# An antibody Fv against a LytR/AlgR family regulator

The binder covers a patch of helix, strand and loop, rich in lysine and arginine, on a LytR/AlgR family transcriptional regulator from Eubacteriales. The structures and binding effects described here are computed, and only experiment could confirm them.

Target sequence: MKLICREGDVNLTKDNFVYAESELHYVSIWVLENDALQKYSLRITLDGLEKQITVSDIWRIHKSFLVNATYVKAIRRYGVNLTTGNILSVSRAKYNAIQQKYTEYNRKICK

Starting Fv: VH: DVQLQESGPSLVKPSQTLSLTCSVTGDSITSDDWSWIRKFPGNRLEYMGFVDFDGETDYNPSLKSRISITRDTSKNQYYLDLNSVTTEDTATYYCANEDGDYWGQGTLVTVSA VL: DIVLTQSPATLSVTPGNSVSLSCRASQSISNYLHWYQQKSHESPRLLIKYASTLMSGIPSRFSGSGSGTDFTLSINSVETEDFGMYFCQQDYGTVLTFGGGTKLEIK

Predicted starting complex, target first:
């Protein structure tokens, strides 16, 4: 999936997309490149990005965050820990549903 | 600027359903999480529950069997329904965003025969 | 549920003096403690988030401190506009709860 961003063009895959974050008038997309997170910015809403994104297993965990399930390390009451070391806020209403998604995802990939 | 305004009846009879509307202007209700809080006589505050940006809800367990929070994105409104009220439900009801940045003015609801 | 105990229930102060308001949690809540002011006939107003982060537009005479179970809201040189109710609130637990409040009143 190709995106035209402020920093340049990026091709999102299920392997390089880590998370997206809404900031005022922009969405920042954090992409894993050469074992480092790189930021790409779009003038879009997080709702708009969520509707366009075609990569599988993307979870909306908060009004401000989308996360790729591949990078989820743990789910805690106050946040989602990523394998990259980031900790993202989780909506209180989403917590139980995201925990169930994580359990389901882990069962699926272990098959 | 985001503004919230509660509306609904000021008097409800015991055993009836208390129904309130929060009208939101200045932002879409799909961009935030929205809550109901009430203040009892004697200045005790109680968090009642919320509806999130996707329309999912979470309720205070003490109210779980009686409470419903819903929304209408086309009207940019969200609602409180509290069933089977008693005089102990007499309070000032506030709508607010979950983060606490924006509050309505509050509406006093009296439950009386 | 996590119980927040505020003390004192009422605090009388002469304008110009400084005060501290206490909030104690029944279990550790890290820094997930927030402070609200509510004046008569007004809605609650968020002052402090995460124990110590002062909200935009709140006078610098307000400050918050604490972590774990013991939290303090401080008001340096109380002004007449500061009188009213003060509530702490936590969102660490599965149920959000408020403290019982402290009434700040003129001496």
């Amino acid at each position: 999936m190709k995106l035209i961003c402020r920093e340049g063009d990026v091709n999102l895959t299920k392997d390089n997309f880590v998370y997206a974050e809404s900031e005022l008038h922009y969405v920042s997309i954090w992409v894993l490149e050469n074992d480092a997170l790189q930021k790409y910015s779009l003038r879009i809403t997080l709702d708009g990005l969520e509707k366009q994104i075609t990569v599988s297993d993307i979870w909306r965990i908060h009004k401000s965050f989308l996360v790729n399930a591949t990078y989820v390390k743990a789910i805690r009451r106050y946040g989602v820990n990523l394998t990259t070391g980031n900790i993202l806020s989780v909506s209180r209403a989403k917590y139980n549903a995201i925990q169930q998604k994580y359990t389901e995802y882990n069962r699926k990939i272990c098959k | 600027d985001v503004q919230l305004q509660e509306s609904g009846p000021s008097l409800v009879k015991p055993s009836q359903t208390l129904s309130l509307t929060c009208s939101v202007t200045g932002d879409s209700i799909t961009s935030d999480d929205w809550s109901w809080i009430r203040k009892f006589p004697g200045n005790r505050l109680e968090y009642m529950g919320f509806v999130d940006f996707d329309g999912e809800t979470d309720y205070n367990p003490s109210l779980k069997s009686r409470i419903s929070i819903t929304r209408d994105t086309s009207k940019n409104q969200y609602y409180l329904d509290l069933n089977s009220v008693t005089t102990e439900d007499t309070a000032t009801y506030y709508c607010a965003n979950e983060d606490g940045d924006y509050w309505g003015q509050g509406t006093l609801v009296t439950v009386s025969a | 549920d996590i119980v927040l105990t505020q003390s004192p229930a009422t605090l009388s102060v002469t304008p110009g003096n400084s005060v501290s308001l206490s909030c104690r949690a029944s279990q550790s809540i890290s820094n997930y403690l927030h402070w609200y002011q509510q004046k008569s006939h007004e809605s609650p107003r968020l002052l402090i988030k995460y124990a110590s982060t002062l909200m935009s537009g709140i006078p610098s005479r307000f400050s918050g401190s604490g972590s774990g179970t013991d939290f303090t809201l401080s008001i340096n040189s109380v002004e007449t506009e500061d009188f009213g109710m003060y509530f702490c609130q936590q969102d660490y637990g599965t149920v959000l709860t408020f403290g019982g409040g402290t009434k700040l009143e003129i001496k």

HC and LC mark the binder's heavy and light chains, each numbered sequentially rather than by an antibody scheme. Each step mutates the template, the best design so far.

At the outset, HC Asp32 and Asp99 form salt bridges with target Lys63, while HC Asp52, Asp54 and Glu56 pair with target Lys94. HC Phe50 and Phe53 provide aromatic packing, and the LC meets target Arg77, Tyr78 and Arg92.

## 1. HC Asp32 and Glu56

Mutating HC Asp32 to Val and HC Glu56 to Gln gives a far lower predicted affinity. The original acids pair with target Lys63 and Lys94, respectively. Losing their charge is a plausible cause, but the mutant cannot be placed reliably on the target. The template stays.

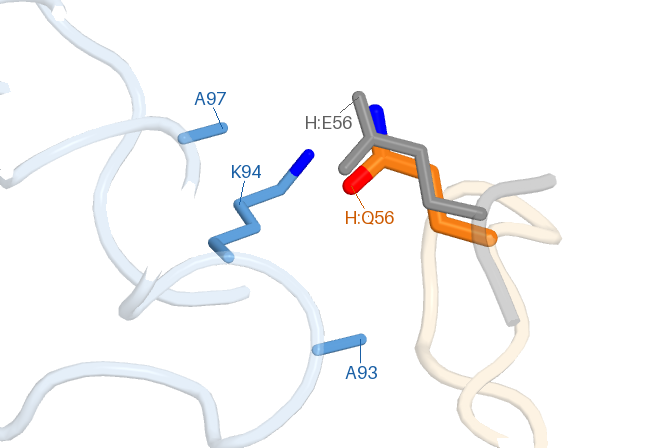
HC Glu56 to Gln beside target Ala93, Lys94 and Ala97, with the old side chain gray, the new one orange and target residues blue. Throughout, dashed lines are the polar contacts of just the one model drawn; the discussion ignores those that don't recur across predictions.

## 2. LC Tyr92 and Gly93

With LC Tyr92 to Arg and LC Gly93 to Ser, the design ranks lower and is dropped. The tyrosine lies against target Arg77, where another arginine might be repelled. The mutant's placement is too uncertain to confirm this or reveal the serine's role.

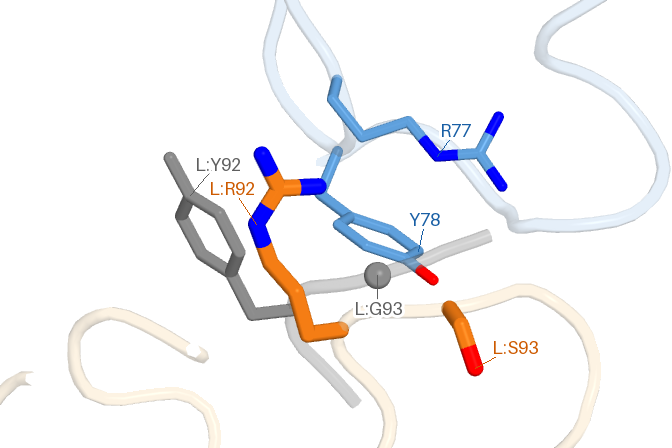
LC Tyr92 to Arg and Gly93 to Ser, with target Arg77 and Tyr78.

## 3. HC Phe53 and LC Gly93

HC Phe53 to Trp and LC Gly93 to Leu leave predicted affinity about the same. The larger ring keeps the packing against target Arg60, His62, Lys63 and Lys94 and also reaches Ser91, while the leucine only grazes target Arg77. The site seems to accept either aromatic ring, and the template is unchanged.

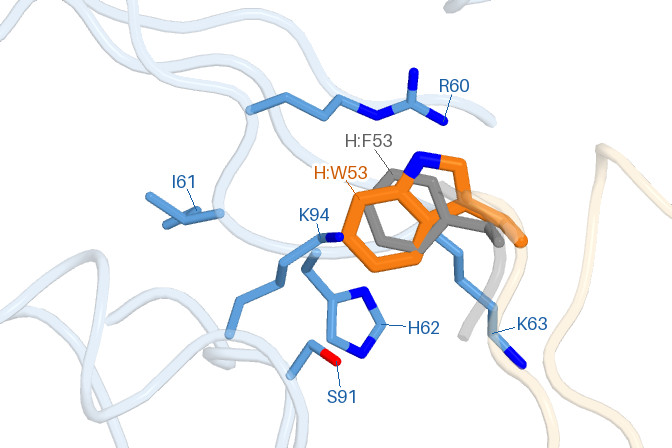
HC Phe53 to Trp among target Arg60, His62, Lys63, Ser91 and Lys94.

## 4. HC Asp32 and Asp52

Together, HC Asp32 to Pro and HC Asp52 to Leu are predicted to destabilize the complex greatly, and neither is kept. They remove acidic partners of target Lys63 and Lys94, and proline may also distort its loop. No dependable binding geometry emerges to separate these effects.

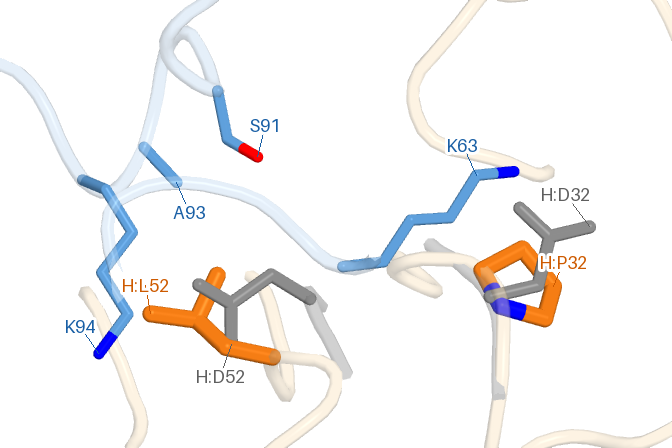
HC Asp32 to Pro and Asp52 to Leu, with target Lys63, Ser91, Ala93 and Lys94.

## 5. HC Asp58 and Glu98

The design carrying HC Asp58 to Tyr and HC Glu98 to Asp ranks higher and becomes the template. Both original acids merely brush target Arg92. HC Asp98 now forms a salt bridge with it, while HC Tyr58 finds no lasting contact. The shorter acid probably positions its carboxylate better, although the two mutations are not tested apart.

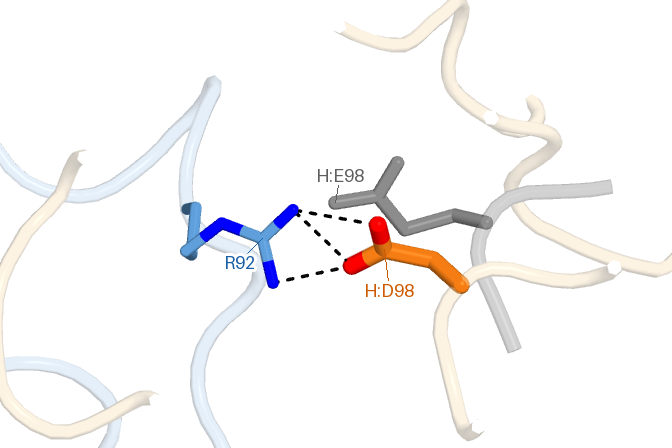
HC Glu98 to Asp beside target Arg92.

## 6. LC Tyr32 and Thr94

Predicted affinity is higher with LC Tyr32 to Arg and LC Thr94 to Ile, and both carry forward. The arginine rests on target Tyr78, as the tyrosine does in the old template. Where the threonine makes only glancing contact, the isoleucine packs against target Ala93 and its backbone hydrogen-bonds to target Arg92.

LC Gly93 also gains a backbone hydrogen bond to target Arg92, and HC Tyr58 settles onto target Ala93, suggesting a closer fit around this helix.

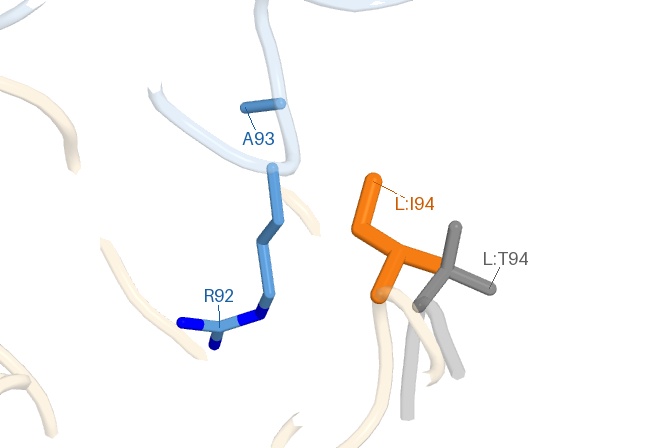
LC Thr94 to Ile by target Arg92 and Ala93, with the old binder overlaid on the new pose.

## 7. HC Asp32 and Phe50

HC Asp32 to Ser with HC Phe50 to Leu ranks level with the template, which is retained. Serine gives up the salt bridge to target Lys63, and leucine packs against target Arg92 but not Ala93. Hydrogen bonds to target Arg77 and Arg92 also disappear.

New contacts may compensate: HC Asp33 hydrogen-bonds to target Ser91, and HC Tyr58 reaches target Arg92. In this setting, HC Asp32 is replaceable.

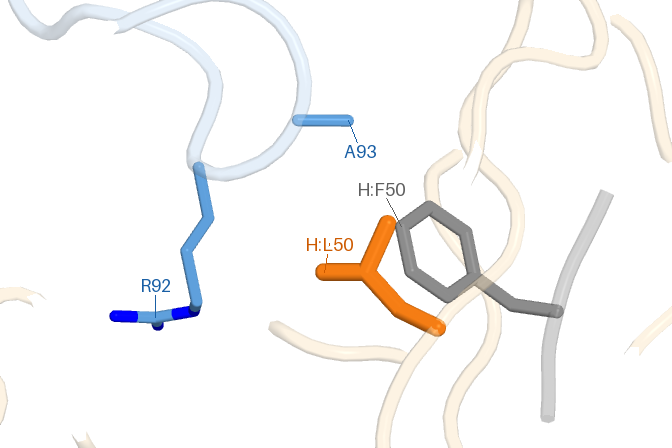
HC Phe50 to Leu beside target Arg92 and Ala93.

## 8. HC Ser31 and LC Ser30

HC Ser31 to Glu and LC Ser30 to Glu are predicted to stabilize the complex greatly, giving a new template. Whereas HC Ser31 only skims target Lys63, HC Glu31 lies against target Thr45 and Leu46 and hydrogen-bonds to the backbone of Leu46 and Asp47. Backbone NH groups at the start of a helix are good partners for a carboxylate, which may explain the fit.

HC Thr30 gains packing with target Asp47 and a backbone hydrogen bond to target Arg60, while HC Phe50 loses target Ala93. LC Glu30 hardly meets target Tyr78, though its charge could still contribute on this basic surface.

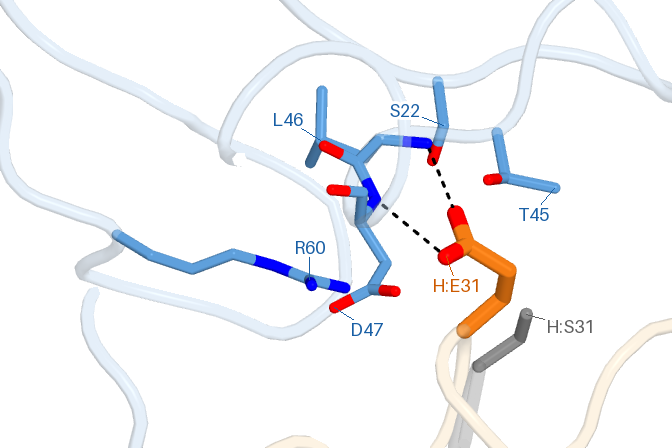
HC Ser31 to Glu, with target Ser22, Thr45, Leu46, Asp47 and Arg60.

## 9. LC Tyr92 and Leu96

After LC Tyr92 to Asp and LC Leu96 to Phe, predicted affinity is lower, so the template stands. By now LC Tyr92 both packs and hydrogen-bonds with target Arg77 and Tyr78. Aspartate keeps only the backbone bond to Arg77, forming no salt bridge despite its charge. Either residue at LC 96 packs against target Arg92, making the lost tyrosine the likelier cause.

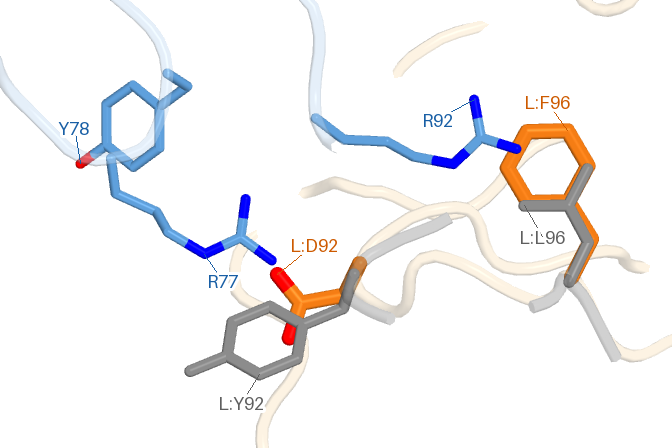
LC Tyr92 to Asp and Leu96 to Phe, with target Arg77, Tyr78 and Arg92.

## 10. HC Asp27 and LC Arg32

The combination of HC Asp27 to Tyr and LC Arg32 to Met ranks lower and is set aside. HC 27 makes no stable contact in either form. Methionine lacks the arginine's packing with target Tyr78, and LC Tyr92 loses its backbone bond to that residue. A looser hold on this target loop may account for the decline.

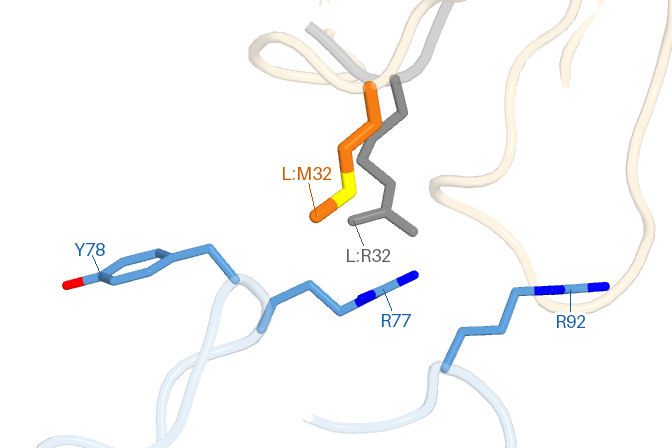
LC Arg32 to Met, with target Arg77, Tyr78 and Arg92.

## 11. HC Ser28 and LC Asp91

Predicted affinity is essentially unchanged by HC Ser28 to Tyr and LC Asp91 to Pro, and neither is adopted. The tyrosine adds packing against target Thr45, while the proline, like the aspartate, makes only marginal contact. HC Tyr47 loses its hydrogen bond to target Arg92, so gain and loss may cancel.

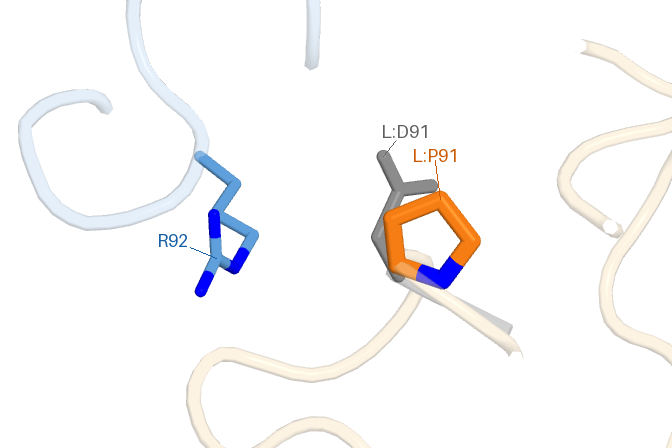
LC Asp91 to Pro near target Arg92.

## 12. HC Asp32 and Phe50

With HC Asp32 to Gln and HC Phe50 to Tyr, the design ranks far lower and is discarded. The tyrosine adds hydrogen bonds to target Ser91 and the backbone of Arg92 and Ala93, but glutamine forfeits the salt bridge to target Lys63.

HC Thr30 also loses target Asp47 and Arg60, HC Glu31 leaves target Thr45, and HC Asp54 approaches the like-charged target Asp47. These costs apparently outweigh the new bonds.

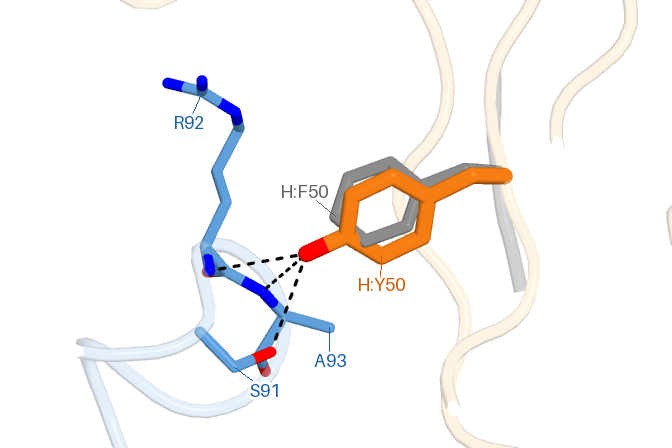
HC Phe50 to Tyr by target Ser91, Arg92 and Ala93, with the old binder overlaid on the new pose.

## 13. HC Gly26 and LC Tyr92

HC Gly26 to Thr and LC Tyr92 to Asp are predicted to destabilize the complex severely, leaving the template in place. HC 26 loses a faint contact with target His25, and LC 92 loses its packing and hydrogen bonds with target Arg77 and Tyr78. The binder shifts, gaining packing at target Arg92 and Ala93 but shedding contacts made by HC Thr30 and Glu31. The drop exceeds that in step 9, so the accompanying mutation probably matters too.

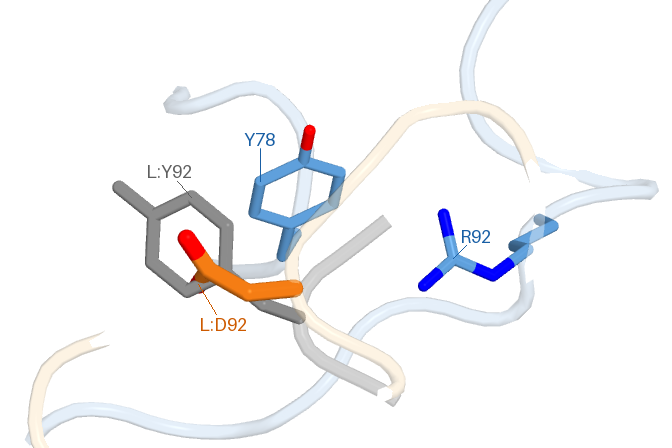
LC Tyr92 to Asp by target Tyr78 and Arg92, with the old binder overlaid on the new pose.

## 14. HC Asp32 and Tyr58

Mutating HC Asp32 to His and HC Tyr58 to His makes predicted affinity far lower, and the pair is rejected. HC His58 preserves the packing against target Ala93, whereas HC His32 scarcely contacts target Lys63. The lost salt bridge is the more evident cost, and new contacts from HC Gly26 and Asp27 to target His25 and Leu24 do not appear to offset it.

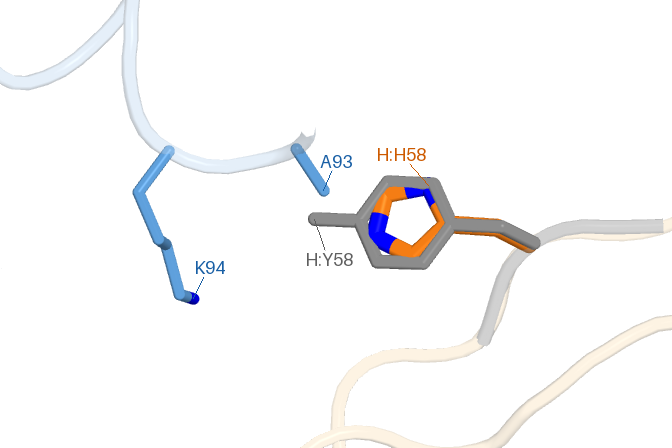
HC Tyr58 to His beside target Ala93 and Lys94.

## 15. HC Tyr58 and Asp98

HC Tyr58 to Phe with HC Asp98 to Asn ranks far below the template and is not kept. Phenylalanine still covers target Ala93 and adds Arg92. Asparagine, similar in size to aspartate but neutral, loses the salt bridge to target Arg92. The binder also moves, breaking hydrogen bonds from HC Thr30 and Glu31 to target Arg60 and Leu46. Together with step 5, this suggests that both charge and length matter at HC 98.

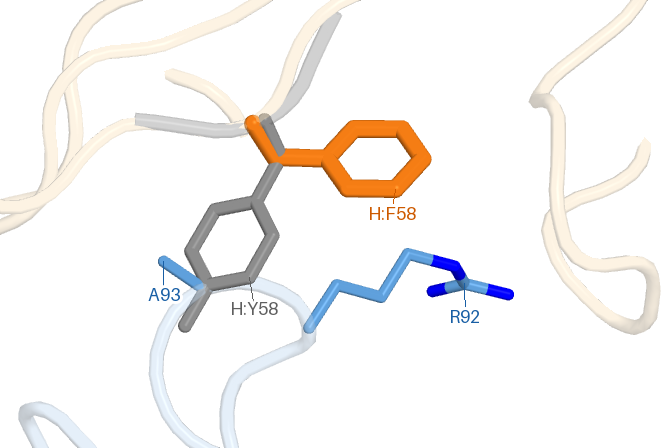
HC Tyr58 to Phe by target Arg92 and Ala93, with the old binder overlaid on the new pose.

## 16. HC Asp32 and LC Arg32

HC Asp32 to Glu and LC Arg32 to Ser yield a much lower predicted affinity, and the template holds. Glutamate preserves the packing and salt bridge with target Lys63, but serine no longer reaches target Tyr78. That loss echoes step 10, though a cost from the longer acid cannot be excluded.

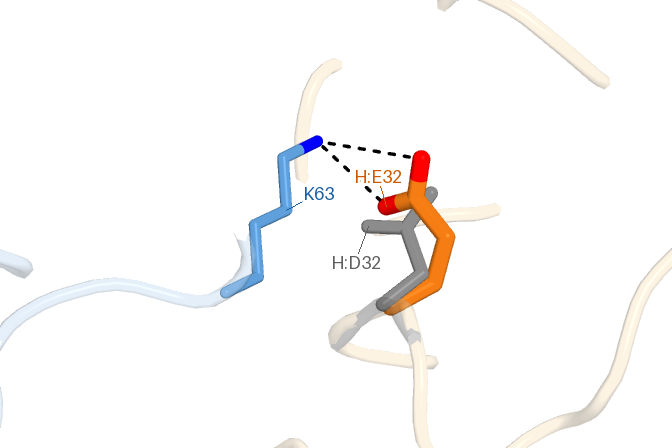
HC Asp32 to Glu beside target Lys63.

## The resulting design

The best design is the template from step 8, which ranks far above the start. It carries HC Ser31 to Glu, Asp58 to Tyr and Glu98 to Asp, with LC Ser30 to Glu, Tyr32 to Arg and Thr94 to Ile. Its interface is predicted with confidence.

Final Fv: VH: DVQLQESGPSLVKPSQTLSLTCSVTGDSITEDDWSWIRKFPGNRLEYMGFVDFDGETYYNPSLKSRISITRDTSKNQYYLDLNSVTTEDTATYYCANDDGDYWGQGTLVTVSA VL: DIVLTQSPATLSVTPGNSVSLSCRASQSIENRLHWYQQKSHESPRLLIKYASTLMSGIPSRFSGSGSGTDFTLSINSVETEDFGMYFCQQDYGIVLTFGGGTKLEIK

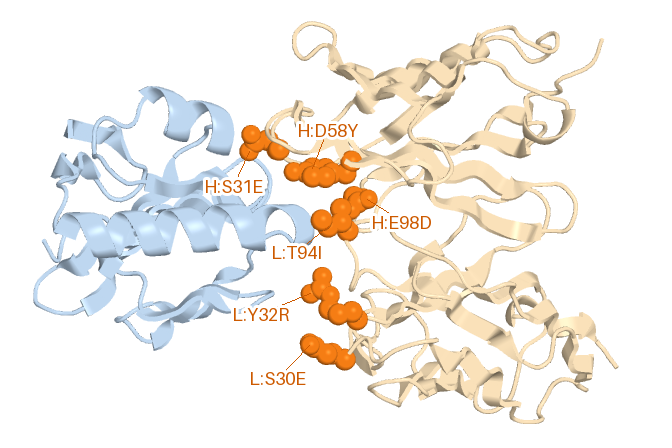
The final complex, with the target pale blue, the binder pale orange and side chains that differ from the start as orange spheres.

## What the target wants from a binder

The predictions favor well-placed acids: HC Asp32 and Asp99 at target Lys63, HC Asp52, Asp54 and Glu56 at target Lys94, HC Asp98 at target Arg92, and HC Glu31 at the backbone of target Leu46 and Asp47.

Around these charges, they favor substantial packing groups. HC 53 accepts Phe or Trp. HC Phe50 and Tyr58 join LC Ile94 and Leu96 over target Arg92 and Ala93. The target's Arg77 and Tyr78 loop is best served by LC Tyr92 and a large, flat group such as Arg or Tyr at LC 32.

The predictions argue against charged replacements for LC Tyr92, against giving up contact with target Tyr78, and against neutralizing the salt-bridging acids. The only tolerated loss of such an acid, HC Asp32 to Ser, comes with a second mutation and new contacts, and brings no predicted gain.